# Mutating a minibinder against a CpXC domain protein

The target is a CpXC domain-containing protein from the Bacteroidota/Chlorobiota group, and the binder is a 94-residue miniprotein. All structures and binding changes described here are computational predictions, not experimental observations.

Target sequence: MAINYLCPHCKGYISLNDAVVFSVKASGNKRGLISLKTELGNYAVDKNPEFDFHEGEELDFYCPICHTELASDVHGKLARIIMVDENKTEFDILFSRRAGQKSTYKIIGETMEIFGDDSAEYIDFINLSMNF

Starting design: NNNSKSKYSRIVIIKDGKGGMEIRVYLKKGESAEKIVERFRKVIKRLKKSKQYRKVKEVSLYVFANFPIDEKKLKKLKKELRKIIKEELLKDLQ

The predicted pose of the binder on its target:
Amino acid sequence: MAINYLCPHCKGYISLNDAVVFSVKASGNKRGLISLKTELGNYAVDKNPEFDFHEGEELDFYCPICHTELASDVHGKLARIIMVDENKTEFDILFSRRAGQKSTYKIIGETMEIFGDDSAEYIDFINLSMNF
Amino acid sequence: NNNSKSKYSRIVIIKDGKGGMEIRVYLKKGESAEKIVERFRKVIKRLKKSKQYRKVKEVSLYVFANFPIDEKKLKKLKKELRKIIKEELLKDLQ
């Protein structure tokens, strides 16, 4: 059974093989596709080298299928997608929109798994939001 | 804040990518220790069965309450949770 990633709006499959694909807008109205790894905690990025942006820059992530922005309701600096694991369990996946920041949050009900060395920044805010 | 929509303790699992794991349990007023232990075991077993799960070498457990709690009950709960961690996550390390 494969792990799948879905757009929370159109429910389209945005993962293929080991990649999760996003349409991304960077500063200066630059646009491109970014491929991230399906393995949580693996922060390797694949993109066209001509689609360039600075580390620390906040990027806008969009579904490559329906073009809806993948903003989270939890925090403006976090994007949101859905993960369906090998057991058909659905998780919310939140990740930092900031280029180079290693922060990933896998959430189901009252349980959260946290990945990445930069994850401390949003833990308390996410915990507070999940109580409401 | 007792007006939270959730009736369950939150369980937060933090992985450092080097075999270390931190587990934080945020208690909810009114949830019995028995229910917390039952939920904790289910969460840990689900974690183990994930295809992305990697064996851990070390686990730290923290339990938080923002309400008054009997210290003897808290110690007993922590002991039960640490037993689950040992049995499920650390048993193979001996």

The binder's first strand, from Ile11 to Lys15, pairs with a target strand through backbone hydrogen bonds to Glu110, Met112 and Ile114. Binder Val12 and Ile14 add hydrophobic contact, while Val43 and Leu47 in the first helix rest against target Thr111 and Glu113. From the second helix, Lys51, Gln52 and Arg54 reach the target's N-terminus and nearby loops.

Each step mutates the best design so far and is compared with it. A variant is carried forward only if it improves on that design.

## Step 1: Arg10His and Lys51Glu

With Arg10His and Lys51Glu, the binder is far less likely to bind, by the model, and cannot be placed reliably. Binder Arg10 had hydrogen-bonded to target Asn131, and Lys51 to target Met1 and Glu86. Histidine has less reach, and glutamate could repel Glu86, but the two effects cannot be separated.

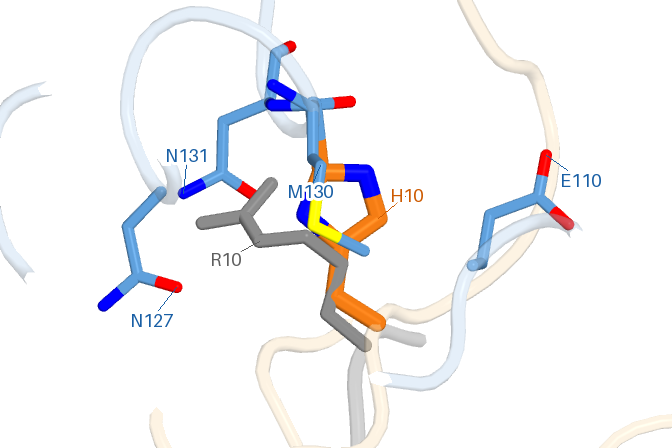
Arg10His near target Glu110, Asn127, Met130 and Asn131, with the old side chain gray, the new one orange and target residues blue. In every panel, a dashed line is a polar contact in that particular model; the discussion ignores those that don't recur across predictions.

## Step 2: Lys15Ala and Arg54Lys

Lys15Ala with Arg54Lys lowers the predicted likelihood of binding. Two salt bridges disappear, from binder Lys15 to target Glu113 and from Arg54 to target Glu39. Alanine also gives up contact with target Phe115. Binder Arg46 picks up Glu113, apparently without making good the losses.

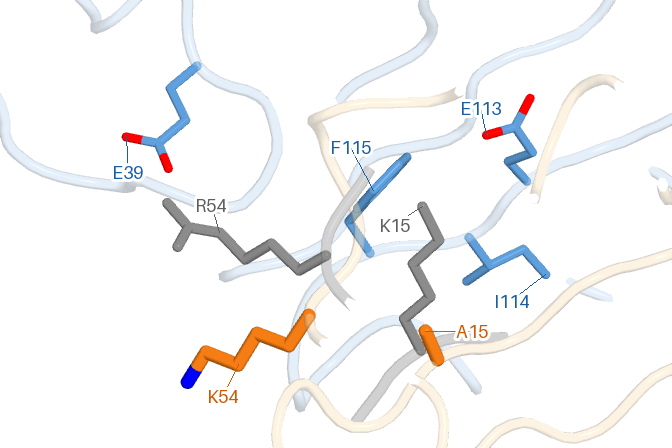
Lys15Ala and Arg54Lys with target Glu39, Glu113, Ile114 and Phe115.

## Step 3: Arg10Gln

Arg10Gln leaves the model's verdict about the same. Glutamine keeps the contact with target Asn127 and the hydrogen bond to Asn131, though it loses Met130. This suggests that a neutral polar side chain can do the job without a positive charge.

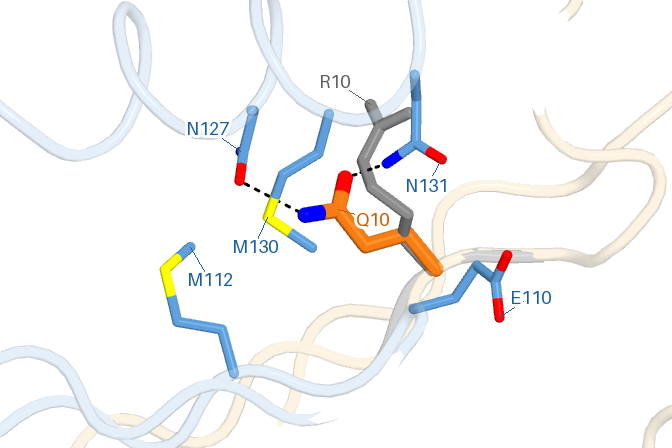
Arg10Gln among target Glu110, Met112, Asn127, Met130 and Asn131.

## Step 4: Gln52Glu

The model rates Gln52Glu less likely to bind. Glutamine had hydrogen-bonded to the backbone of target Thr38 and Leu40. Glutamate cannot donate such bonds, and it settles against target Phe115, near the like-charged Glu113. Binder Lys51 and Arg54 also lose target Glu86 and Glu39, so in this design the cost seems to spread along the helix.

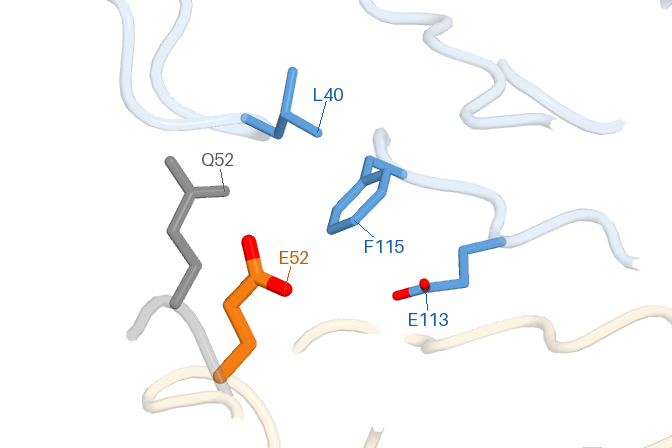
Gln52Glu with target Leu40, Glu113 and Phe115, the old binder overlaid on the new pose.

## Step 5: Arg10Glu and Leu47Phe

Predicted binding becomes far less likely with Arg10Glu and Leu47Phe, and no dependable complex emerges. Glutamate may clash in charge with target Glu110, while phenylalanine may be too bulky where leucine met target Glu113.

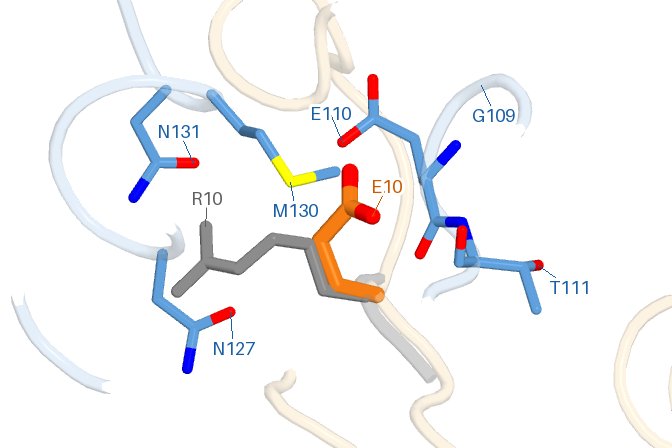
Arg10Glu overlaid on the earlier pose, with target Gly109, Glu110, Thr111, Asn127, Met130 and Asn131.

## Step 6: Asn1Val

Asn1Val makes no appreciable difference to the prediction. Neither side chain holds a lasting contact with the target from this tip of the binder.

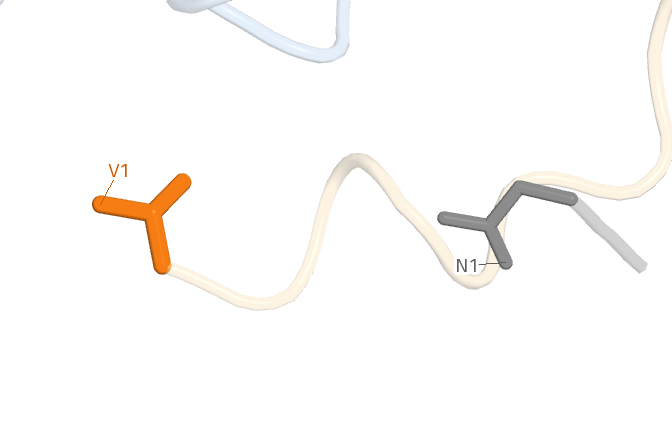
Asn1Val, with the old binder overlaid on the new pose and no target residue close enough to draw.

## Step 7: Ser9Thr and Lys51Pro

The Ser9Thr and Lys51Pro variant is much less likely to bind in the model, which finds no convincing placement. Binder Ser9 only grazed target Glu110. Proline removes the lysine that reached target Met1 and Glu86 and may distort the second helix, making it the likelier cause, though it is not tested alone.

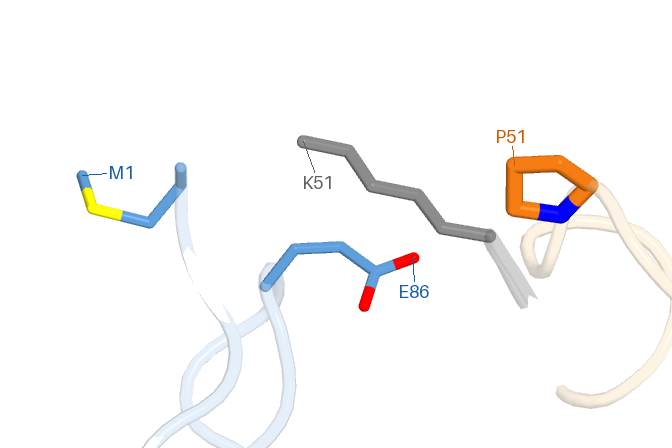
Lys51Pro beside target Met1 and Glu86.

## Step 8: Lys15Tyr

Lys15Tyr makes binding more likely, by the model, and gives a new best design so far. Tyrosine trades the salt bridge to target Glu113 for a hydrogen bond and lies against both Glu113 and Phe115. The backbone bond to target Ile114 survives. A ring with a polar tip plausibly suits this pairing of aromatic and acidic neighbors.

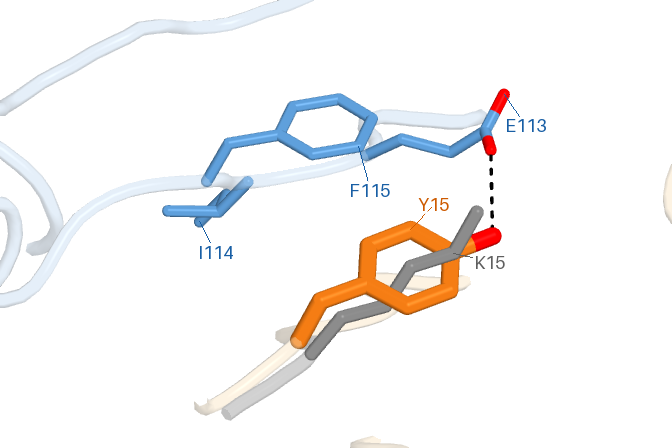
Lys15Tyr with target Glu113, Ile114 and Phe115.

## Step 9: Ser6Asp and Arg10Glu

Adding Ser6Asp and Arg10Glu sharply reduces the modelled chance of binding and leaves the pose uncertain. Both original side chains touched target Glu110, and Arg10 hydrogen-bonded to target Asn127 and Asn131. Two new acids beside a glutamate suggest charge repulsion.

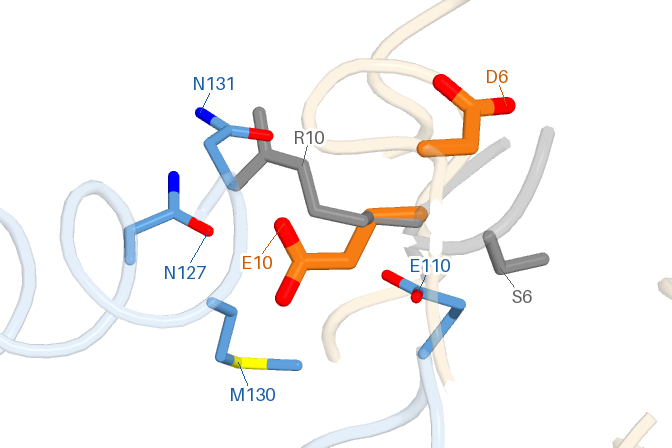
Ser6Asp and Arg10Glu overlaid on the earlier pose, with target Glu110, Asn127, Met130 and Asn131.

## Step 10: Tyr15Trp and Gln52Arg

Together, Tyr15Trp and Gln52Arg are predicted to be far less likely to bind. Tryptophan loses tyrosine's contacts with target Glu113 and Phe115 and only brushes Ile114. Arginine meets Phe115 but abandons target Ile3, Thr38 and Leu40. Either change could be responsible.

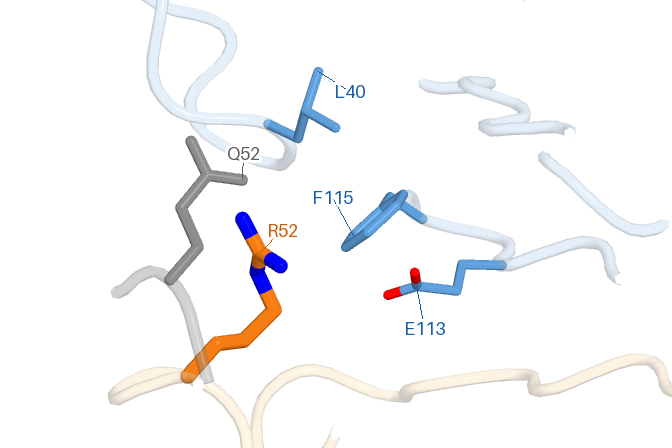
Gln52Arg with target Leu40, Glu113 and Phe115, the old binder overlaid on the new pose.

## Step 11: Tyr8Arg and Gln52Glu

Tyr8Arg with Gln52Glu raises the predicted likelihood of binding, and both join Tyr15 in the best design so far. Binder Arg8 rests against target Glu110, which tyrosine scarcely reached, and binder Arg39 gains hydrogen bonds to the Glu110 backbone and Thr111. Binder Glu52 touches target Leu40 and Phe115 and forms a salt bridge with Lys106, although it is still near Glu113.

That bridge is absent in step 4, which may help explain the different outcome. However, positions 8 and 15 also differ, so neither new mutation can take sole credit.

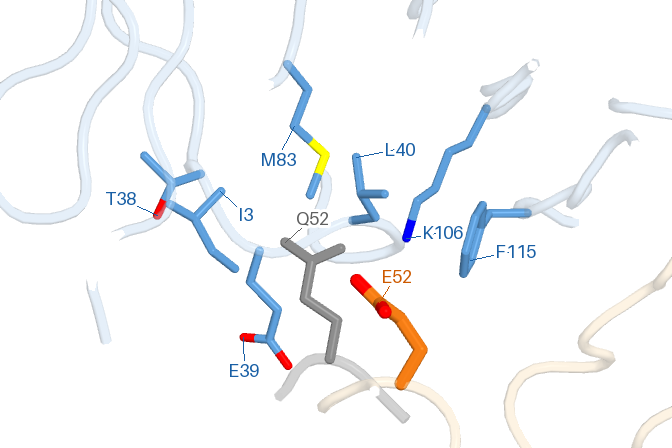
Gln52Glu among target Ile3, Thr38, Glu39, Leu40, Met83, Lys106 and Phe115.

## Step 12: Asn2Trp and Tyr15Leu

By the model, Asn2Trp with Tyr15Leu is far less likely to bind. Asparagine had touched target Ser129, whereas tryptophan spreads over a broad patch including Ile107, Met112, Ile126 and Met130. Leucine keeps target Phe115 but loses Glu113, and binder Lys55 loses its salt bridge to target Glu39. More contact does not guarantee a better prediction.

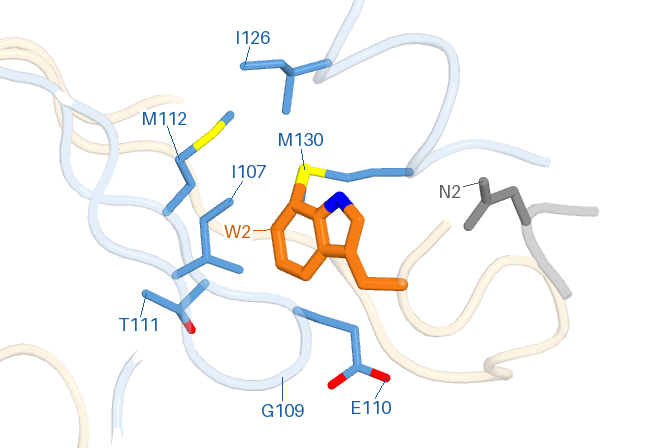
Asn2Trp with target Ile107, Gly109, Glu110, Thr111, Met112, Ile126 and Met130, the old binder overlaid on the new pose.

## Step 13: Arg46Glu and Leu47Ile

The computed chance of binding falls steeply with Arg46Glu and Leu47Ile. Binder Arg46 had leaned on target Phe91 and formed a salt bridge with Glu113, but glutamate holds neither. The bridge from binder Glu52 to target Lys106 also goes. Isoleucine keeps leucine's contact with Glu113, so the charge reversal is the stronger suspect.

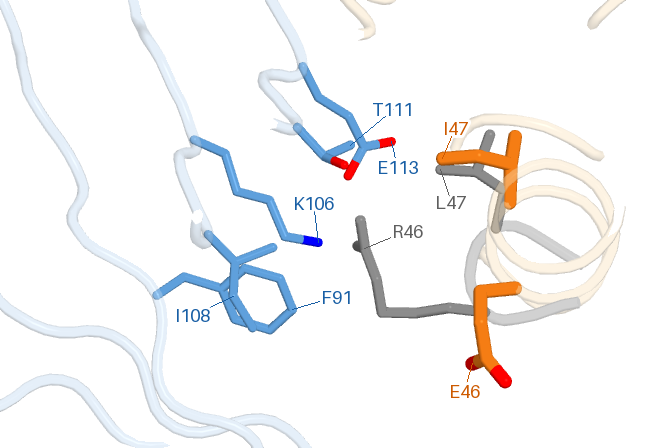
Arg46Glu and Leu47Ile with target Phe91, Lys106, Ile108, Thr111 and Glu113.

## Step 14: Leu47Asp and Lys51Glu

Leu47Asp and Lys51Glu make the design much less likely to bind, and the model cannot settle on a pose. Aspartate would put a negative charge where leucine met target Glu113. Binder Lys51 now only skims target Met1, so lost contact there explains little, though its charge may still matter.

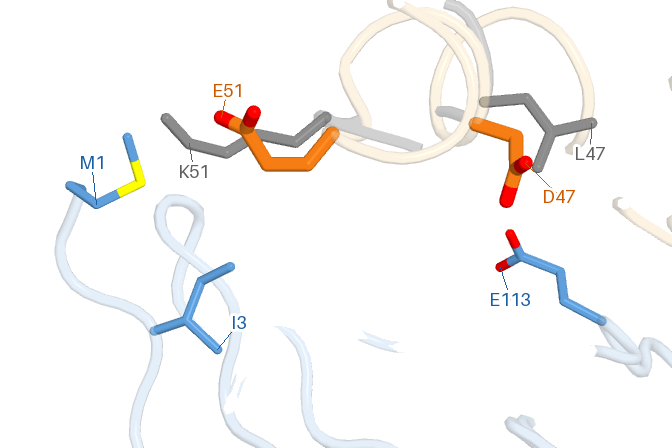
Leu47Asp and Lys51Glu overlaid on the earlier pose, with target Met1, Ile3 and Glu113.

## Step 15: Leu47Val

With Leu47Val, predicted binding is about as likely as before, and leucine stays. The shorter valine hardly reaches target Glu113, which suggests that close contact here is dispensable.

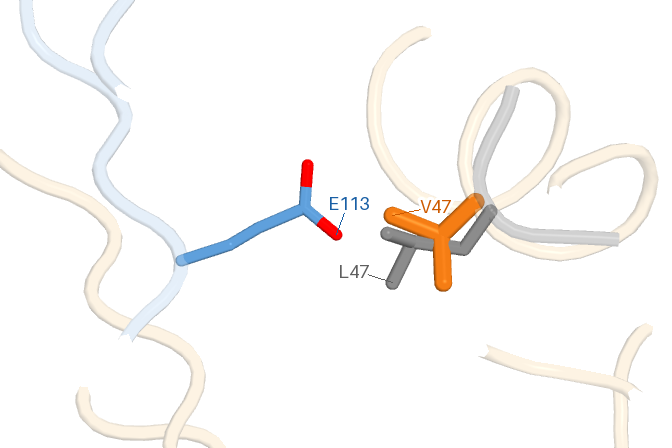
Leu47Val beside target Glu113.

## Step 16: Ile13Val and Lys49Phe

Ile13Val with Lys49Phe brings a large drop in the predicted likelihood of binding. Valine preserves the strand's contacts with target Met112, Glu113 and Ile114, and phenylalanine loses only fleeting contact with target Glu86 and Asn87. These local changes do not explain the drop, although binder Arg39 also lets go of target Glu110 and Thr111.

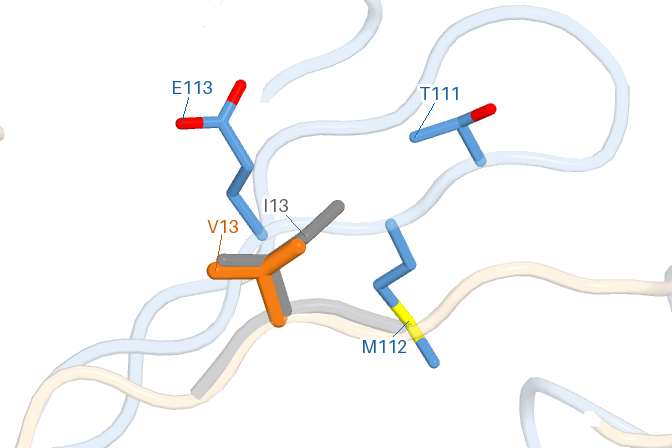
Ile13Val with target Thr111, Met112 and Glu113.

## Step 17: Arg39Asp and Lys51Phe

The model finds Arg39Asp with Lys51Phe far less likely to bind and offers no trustworthy complex. Aspartate lacks the reach and hydrogen-bond donors that binder Arg39 used at target Glu110 and Thr111, and it may repel Glu110. Phenylalanine replaces a lysine in marginal contact with target Met1, and its share is unknown.

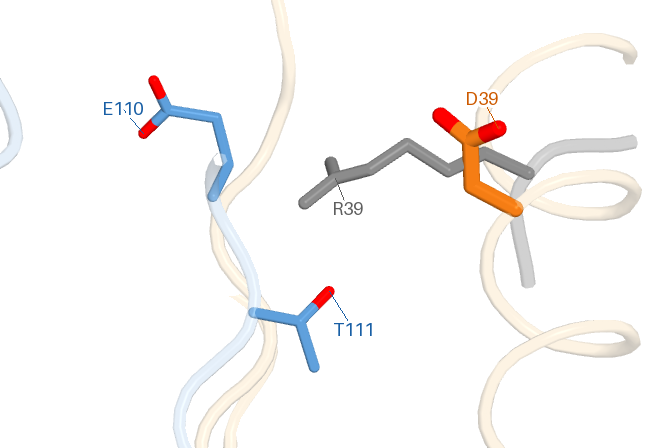
Arg39Asp with target Glu110 and Thr111.

## The final design

The best design overall comes from step 11 and carries Tyr8Arg, Lys15Tyr and Gln52Glu. The model places it confidently and rates it far more likely to bind than the starting design.

Final sequence: NNNSKSKRSRIVIIYDGKGGMEIRVYLKKGESAEKIVERFRKVIKRLKKSKEYRKVKEVSLYVFANFPIDEKKLKKLKKELRKIIKEELLKDLQ

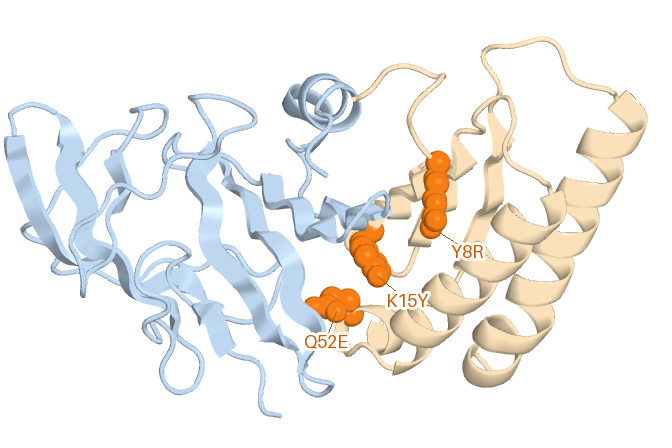
The final complex, with the target pale blue, the binder pale orange and side chains that differ from the start as orange spheres.

## What this target wants

The predicted interface rests on binder residues 11 to 15 pairing with target Glu110 to Ile114, with hydrophobic side chains at binder positions 12 and 14. At position 15 the predictions favor tyrosine, which serves both target Glu113 and Phe115. Variants containing alanine, leucine or tryptophan there fare worse, though each has a second mutation.

Around the strand, the favored design meets target Glu110, Glu113 and Glu39 with binder Arg8, Arg39, Arg46 and Lys55. Binder position 10 accepts arginine or glutamine, and position 47 leucine or valine. Glutamate at 52 appears useful only in a setting where it reaches target Lys106.

The predictions argue against acids at binder positions 6, 10, 39, 46 and 47, near the target's glutamates, and against replacing binder Lys51. These cautions all come from paired mutations, so they apply more firmly to the combinations than to any single residue.